Side-chain swaps in a minibinder against nitrogen regulatory protein P-II

Target sequence: MPAGHSENHQTTGNFPGPKEVSRTLYGAIDERGERESDMKIIMAIIKPFKLDEVRDALTTLGIQGLTVTEVKGYGRQKGHTEIYRGTEYAVTFLPKLKVEVAVATDMADKVVEAIGSAAKTGQIGDGKIFVYSIDQVVRIRTGEADAEAI

Starting binder: LLRLLRAAARELENAGDPSYANAYRIVREAFRRARGISDPADQAYSALRTIIRARIEEPGELSREDRAALRPLARRIYDLYERAVRRRNQ

Folding the sequences together gives this model.
Amino acid sequence: MPAGHSENHQTTGNFPGPKEVSRTLYGAIDERGERESDMKIIMAIIKPFKLDEVRDALTTLGIQGLTVTEVKGYGRQKGHTEIYRGTEYAVTFLPKLKVEVAVATDMADKVVEAIGSAAKTGQIGDGKIFVYSIDQVVRIRTGEADAEAI
Amino acid sequence: LLRLLRAAARELENAGDPSYANAYRIVREAFRRARGISDPADQAYSALRTIIRARIEEPGELSREDRAALRPLARRIYDLYERAVRRRNQ
């Protein structure tokens, strides 16, 4: 493949070729012509006493970096089902932890399953796991990007 | 709540096992911070937060035994907090 797009004297301009960029940074193009993200953020809201199990499960999968934030969740808790009679006055915010981890897209399903299994008590208030596609990751110390920054 | 924390501290102290040294320290700190608080929900919250923060901020210092002792205690305090908040909102 000739590199004719970079032949002009502005090679430091870092310009992708016209349309060939579509397969370079984000992997395969989906059925709509949109790039599938190479990376996901998995955000889990969990009961605080489940942190060790979740961290251990992630460590077993080889996931080393995670962020933990103390949050409070509003919703139905054990023995607090009176919302059906409009008495949400008894529902209140309870302590939870928000755990976030960046993973390669092909690991996302495994990570979701591992966190779900580790955090589950079977009781109301076990939380939720959200999965976000992300466009870019940069390691602040080194400038490494994307898969190398995870 | 204070009775639970005191019993947990005694159990850890009586075991005499250095593997539980950090759990013992953390439970004592949770008791110290909670004992000055009169509202049951705030008291439980203070104790729970002390235990959770230690697990977040000191993960490499907590042994497997420390975590095994703290995990069920945190769960019980969480349940106490939930009940106390529910009663406050009656």
């Amino acid at each position: 493949m000739p590199a004719g797009h970079s032949e002009n004297h502005q090679t430091t301009g870092n310009f992708p070729g016209p349309k060939e960029v579509s397969r370079t940074l984000y992997g395969a193009i989906d059925e709509r012509g949109e790039r599938e993200s190479d990376m996901k953020i998995i955000m889990a809201i969990i009961k605080p006493f489940k942190l060790d199990e979740v961290r251990d499960a992630l460590t077993t999968l080889g996931i080393q970096g995670l962020t933990v934030t103390e949050v409070k969740g509003y919703g139905r808790q054990k023995g607090h089902t009176e919302i059906y009679r409009g008495t949400e006055y008894a529902v209140t915010f309870l302590p939870k932890l928000k755990v976030e981890v960046a993973v390669a897209t092909d690991m996302a399903d495994k990570v979701v399953e591992a966190i779900g299994s580790a955090a589950k008590t079977g009781q109301i208030g076990d939380g939720k796991i959200f999965v976000y596609s992300i466009d870019q990751v940069v390691r602040i110390r080194t400038g490494e990007a994307d898969a190398e920054a995870i | 709540l204070l009775r639970l924390l005191r019993a947990a501290a005694r159990e850890l102290e009586n075991a005499g096992d250095p593997s539980y040294a950090n759990a013992y320290r953390i439970v004592r700190e949770a008791f110290r911070r909670a004992r000055g608080i009169s509202d049951p929900a705030d008291q439980a919250y203070s104790a729970l937060r002390t235990i959770i923060r230690a697990r977040i901020e000191e993960p490499g210092e907590l042994s497997r035994e420390d975590r095994a002792a703290l995990r069920p205690l945190a769960r019980r305090i969480y349940d106490l907090y939930e009940r106390a908040v529910r009663r406050r909102n009656q």

All structures and binding effects here are computed, and only experiments could confirm them.

Step 1. Glu82Leu left predicted binding essentially unchanged, so the starting design remained the parent. On the binder's fourth helix, both side chains packed against target Leu94. Glutamate's carbon stem may already have supplied what leucine offered.

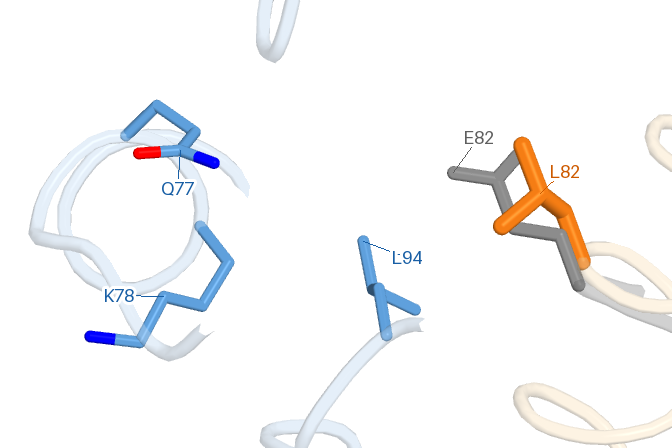
Glu82Leu near target Gln77, Lys78 and Leu94, with the old side chain gray, the new one orange and target residues blue. Each close-up shows one of several predicted models, with close polar atoms joined by dashes; some don't hold up in repeat predictions, and the text doesn't count them.

Step 2. Tyr78Asp ranked worse and was dropped. This fourth-helix tyrosine had lain against target Pro48, Phe49 and Pro95 and hydrogen-bonded to Lys96. The variant could not be placed reliably, probably because a short, charged side chain covers such a nonpolar patch poorly.

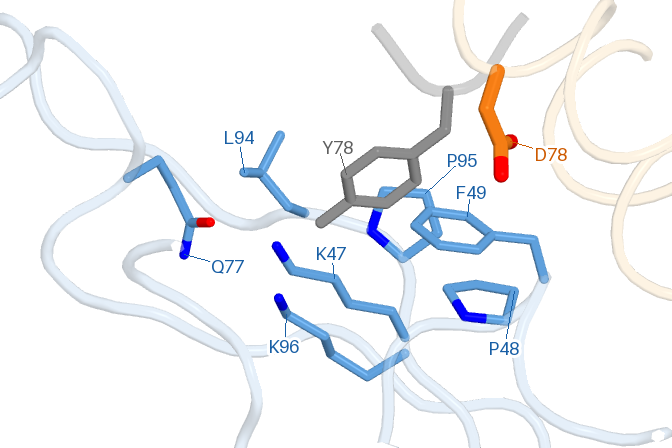
Tyr78Asp overlaid on the parent's pose, near target Pro48, Phe49, Pro95 and Lys96.

Step 3. With Arg55Gln, predicted affinity rose, giving a new parent. This third-helix position traded a salt bridge with target Asp52 for a backbone hydrogen bond with the target's own Arg55. Binder Arg67 took up a bridge to Asp52, and binder Tyr78 reached target Lys47, while binder Val85 left target Thr92. A neutral residue may have eased the crowding of positive charges around Asp52.

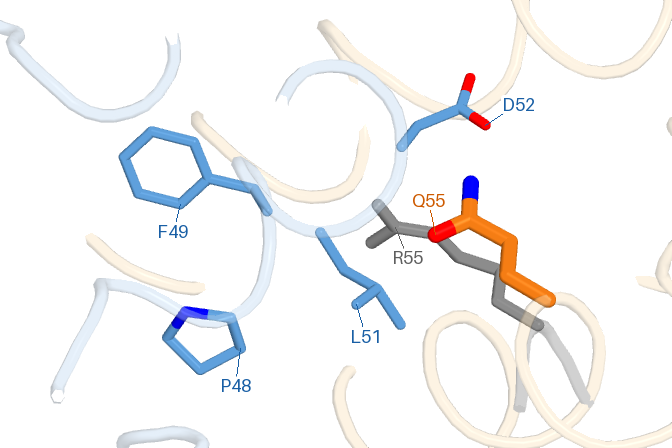
Arg55Gln beside target Pro48, Phe49, Leu51 and Asp52.

Step 4. Leu48Lys with Gln55Arg came out far behind in the prediction, and both were discarded. Binder Leu48, on the third helix, had rested on target Pro95, but the variant had no dependable binding mode. The reversal at 55 undid the previous gain, and a charge beside the proline ring plausibly added to the cost.

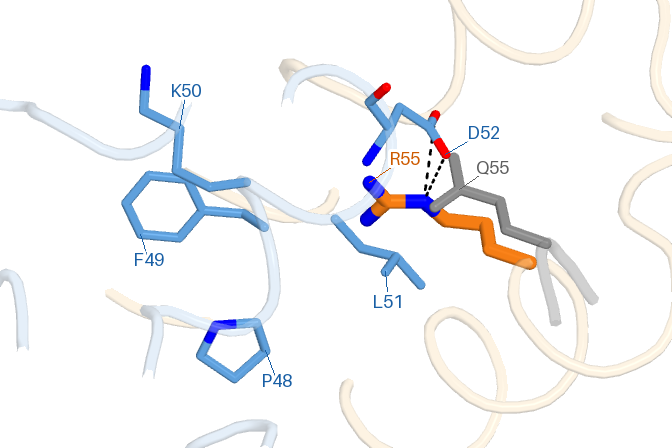
Gln55Arg near target Phe49, Lys50, Leu51 and Asp52.

Step 5. Tyr78Leu sharply reduced predicted binding and was set aside. The parent's tyrosine touched target Lys47, Pro48 and Phe49 and hydrogen-bonded to Lys96, whereas leucine left the complex uncertain. Together with the aspartate result, this suggested that nonpolar character alone was insufficient, and that the ring, the hydroxyl or both mattered.

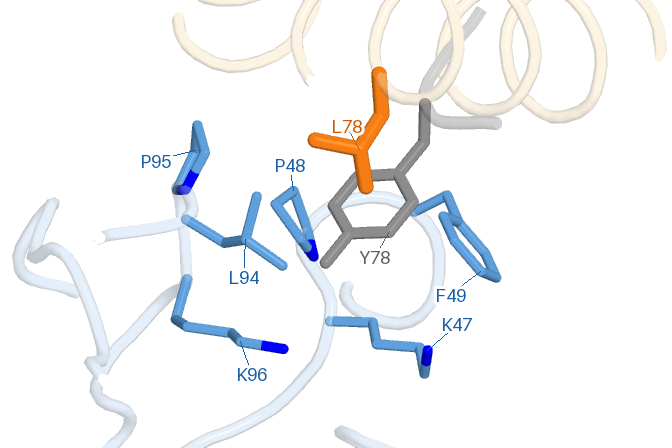
Tyr78Leu among target Lys47, Pro48, Phe49 and Lys96.

Step 6. Gln55Met and Asn89Thr together ranked better and were carried forward. Methionine gave up the backbone hydrogen bond and only grazed target Asp52 and Arg55. Near the binder's end, threonine lost asparagine's faint contact with target Val91 and Thr92. Binder Ile56 gained target Leu97 and binder Val85 regained target Thr92, while binder Arg71 stopped packing on target Glu53. The benefit may have come from this resettling.

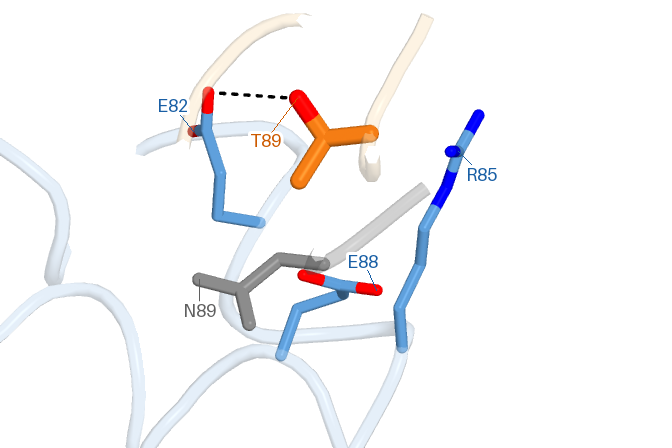
Asn89Thr, with the old binder overlaid on the new pose, near target Glu82, Arg85 and Glu88.

Step 7. For Arg67Ala with Glu82Asp, predicted affinity fell steeply, and the parent stayed. On the fourth helix, binder Arg67 had packed and formed a salt bridge with target Asp52, despite lying near target Arg55, while binder Glu82 only brushed target Leu94. No convincing complex emerged. The missing bridge seemed the likelier cause, although neither swap was tested alone.

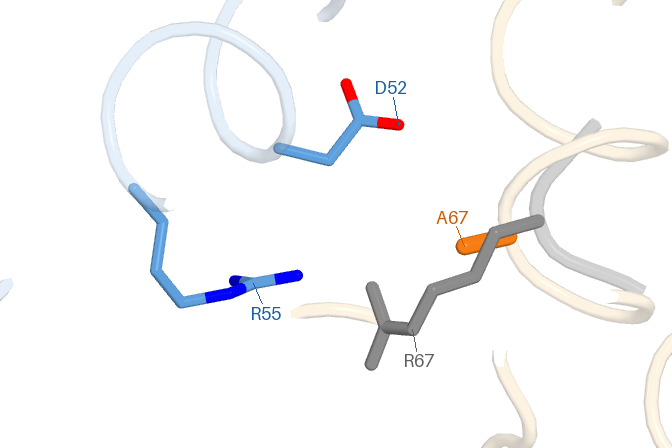
Arg67Ala next to target Asp52 and Arg55.

Step 8. Pro59Val with Thr89Asn increased predicted affinity, and the pair was kept. Binder position 59 went from no lasting contact to a light touch on target Arg55, and neither residue at 89 engaged the target steadily. Replacing proline, which lacks a backbone NH, may have steadied the third helix, but the contacts explained little.

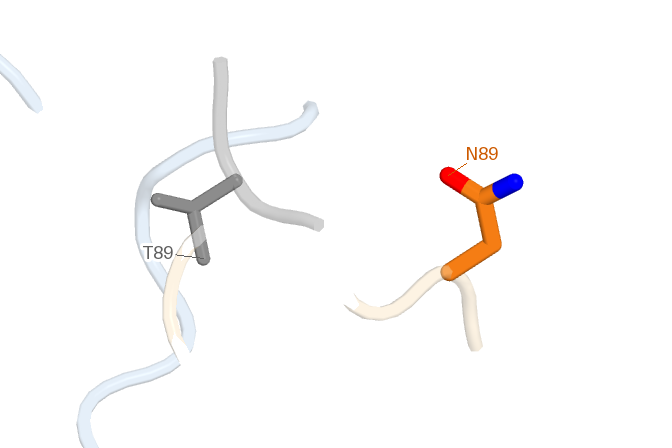
Thr89Asn, with the old binder overlaid on the new pose and no target residue close enough to draw.

Step 9. Met55Gln with Arg75Lys ranked worse and was not adopted. Glutamine skimmed target Asp52 as methionine had. On the fourth helix, lysine kept arginine's packing on target Phe49 without its close approach to the like-charged Lys50. Binder Val59, Arg67 and Arg71 gained contacts with target Arg55, Asp56 and Glu53, respectively. However, binder Leu48 lost target Pro95 and binder Ile56 lost target Leu97, and these nonpolar contacts may have counted for more.

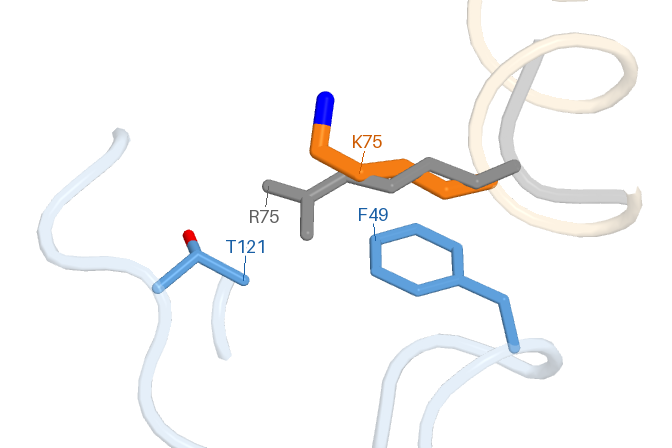
Arg75Lys near target Phe49 and Thr121.

Step 10. Arg75Lys alone made no real difference to predicted affinity, so arginine stayed. Either long side chain could lie against target Phe49, and relief from target Lys50 brought no evident reward. This pointed to Met55Gln as the likely liability in step 9.

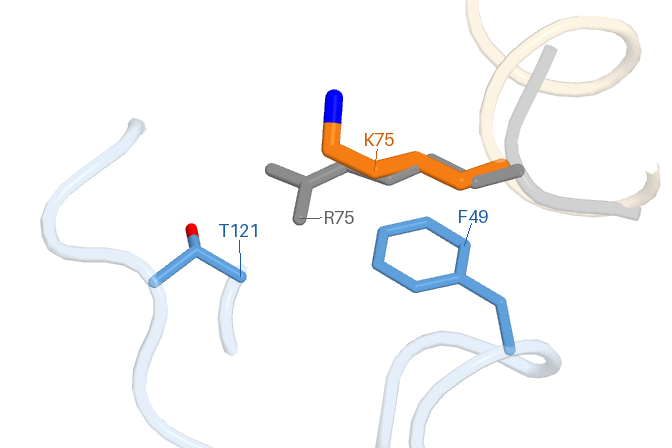
Arg75Lys beside target Phe49 and Thr121.

Step 11. Gly16Ser with Ala74Lys ranked far worse, and both were abandoned. Binder Gly16 sat in a loop without steady target contact, while Ala74, on the fourth helix, just reached target Phe49. The variant's placement was unreliable. Lysine may have crowded the phenylalanine, or serine may have strained the loop.

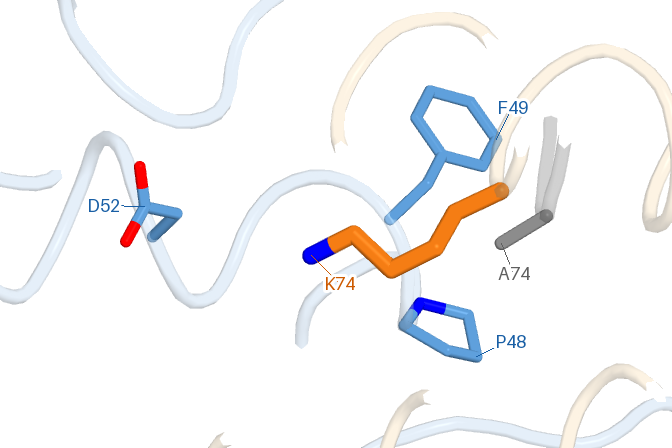
Ala74Lys near target Pro48, Phe49 and Asp52.

Step 12. Ala68Leu with Glu82Met came out ahead in the prediction and became the parent. On the fourth helix, position 68 made no steady target contact before or after, and methionine took over glutamate's packing on target Leu94. The binder shifted, bringing its Met55, Val59 and Arg71 against target Asp52, Arg55 and Glu53, respectively. Its Tyr45, Leu48 and Ile56 lost target Lys72, Pro95 and Val68. Since leucine at 82 had been neutral, simply removing the charge was an unlikely explanation; the altered fit may have mattered more.

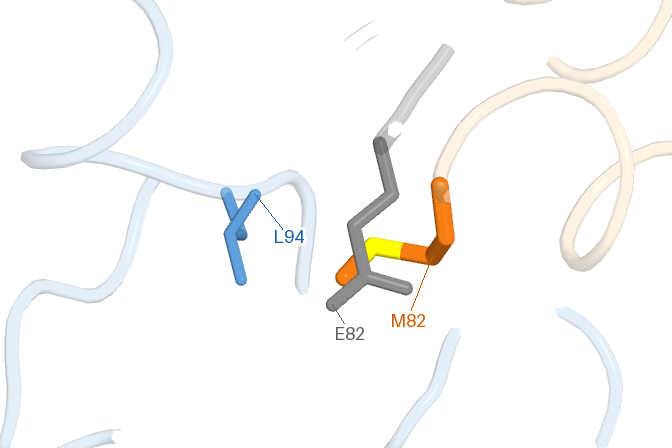
Glu82Met beside target Leu94.

Step 13. After Ser19Glu, predicted binding was about the same, and the swap was not kept. Neither residue in this binder loop engaged the target steadily, so the new charge had no evident partner. Binder Met55 lost its packing on target Asp52 at no apparent cost.

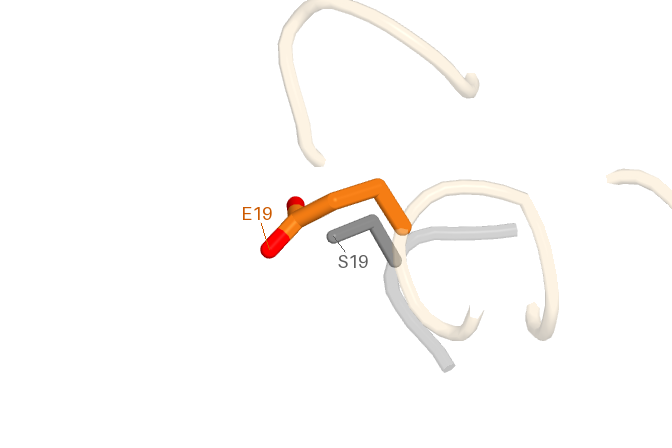
Ser19Glu, with no target residue close enough to draw.

Step 14. Arg76Leu decreased predicted affinity and was rejected. Neither side chain at this fourth-helix position made lasting target contact, and binder Arg86 even gained packing on target His80. The contacts did not account for the decline.

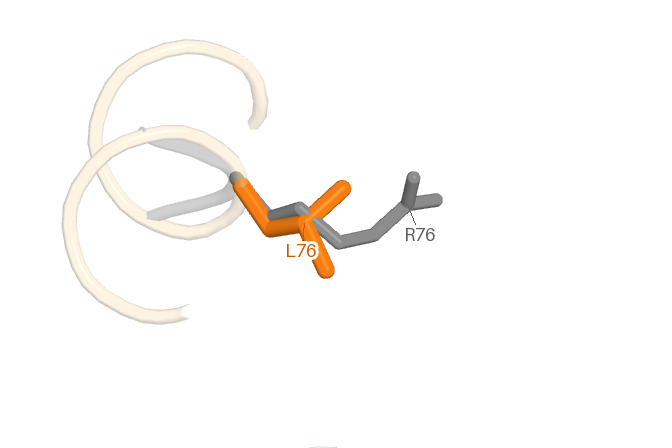
Arg76Leu, with no target residue within drawing range.

Step 15. Arg75Lys with Tyr81Phe finished far behind in the prediction, leaving the parent in place. The binder moved, and its lysine kept target Phe49 but lacked arginine's contact with target Thr121. One and a half turns along the helix, phenylalanine retained tyrosine's packing on target Pro95 and added Leu94. The earlier neutrality of Arg75Lys cast suspicion on the missing hydroxyl, although that test had used a parent without the Thr121 contact.

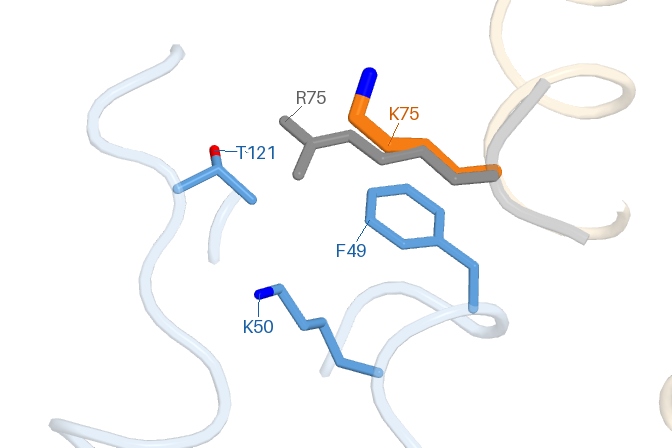
Arg75Lys near target Phe49, Lys50 and Thr121.

Step 16. With Ile52Val and Arg67Val, predicted affinity fell heavily, and neither was retained. Binder Ile52, on the third helix, had packed against target Pro48 and Leu97, and binder Arg67 had paired with target Asp52. The variant found no trustworthy pose. Valine shortened the first side chain and removed the second's charge, so either could have been responsible.

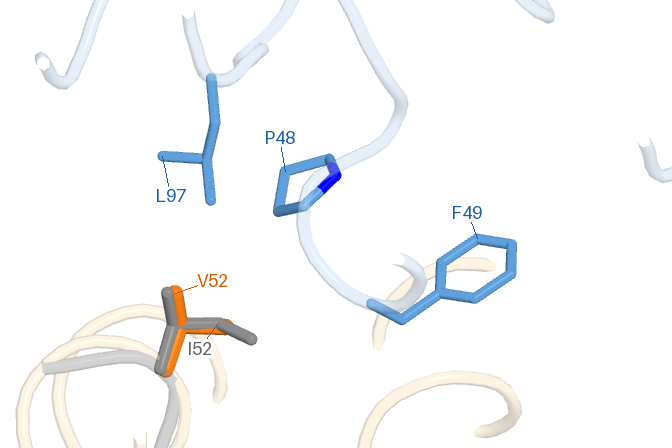
Ile52Val overlaid on the parent's pose, near target Pro48, Phe49 and Leu97.

The best design was the one from step 12, carrying Arg55Met, Pro59Val, Ala68Leu and Glu82Met. It ranked far better than the start and had a confidently predicted interface.

Final binder: LLRLLRAAARELENAGDPSYANAYRIVREAFRRARGISDPADQAYSALRTIIRAMIEEVGELSREDRLALRPLARRIYDLYMRAVRRRNQ

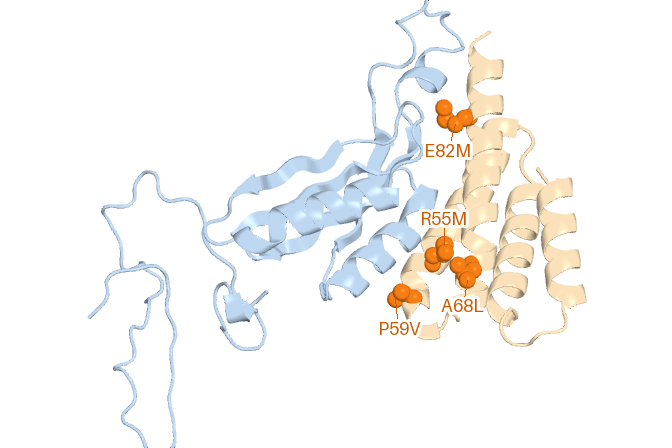
The final complex, with the target pale blue, the binder pale orange and side chains that differ from the start as orange spheres.

Against this target, the predictions favored nonpolar packing flanked by arginines. Binder Tyr78 covered target Pro48 and Phe49, Ile52 met Pro48 and Leu97, Tyr45 and Tyr81 met Pro95, and Met82 met Leu94. Binder Arg67 and Arg71 paired with target Asp52, Arg71 also with Asp56, and Arg49 and Arg53 with Glu70, though only Arg67 was ever varied. Binder position 55 did best with neutral methionine, 75 with a long side chain against target Phe49, and 76 with its arginine. The clearest thing to avoid was replacing Tyr78 with aspartate or leucine. On the weaker evidence of paired swaps, the predictions also argued against lysine at 48 or 74, shortening Ile52, and giving up Arg67 or the Tyr81 hydroxyl.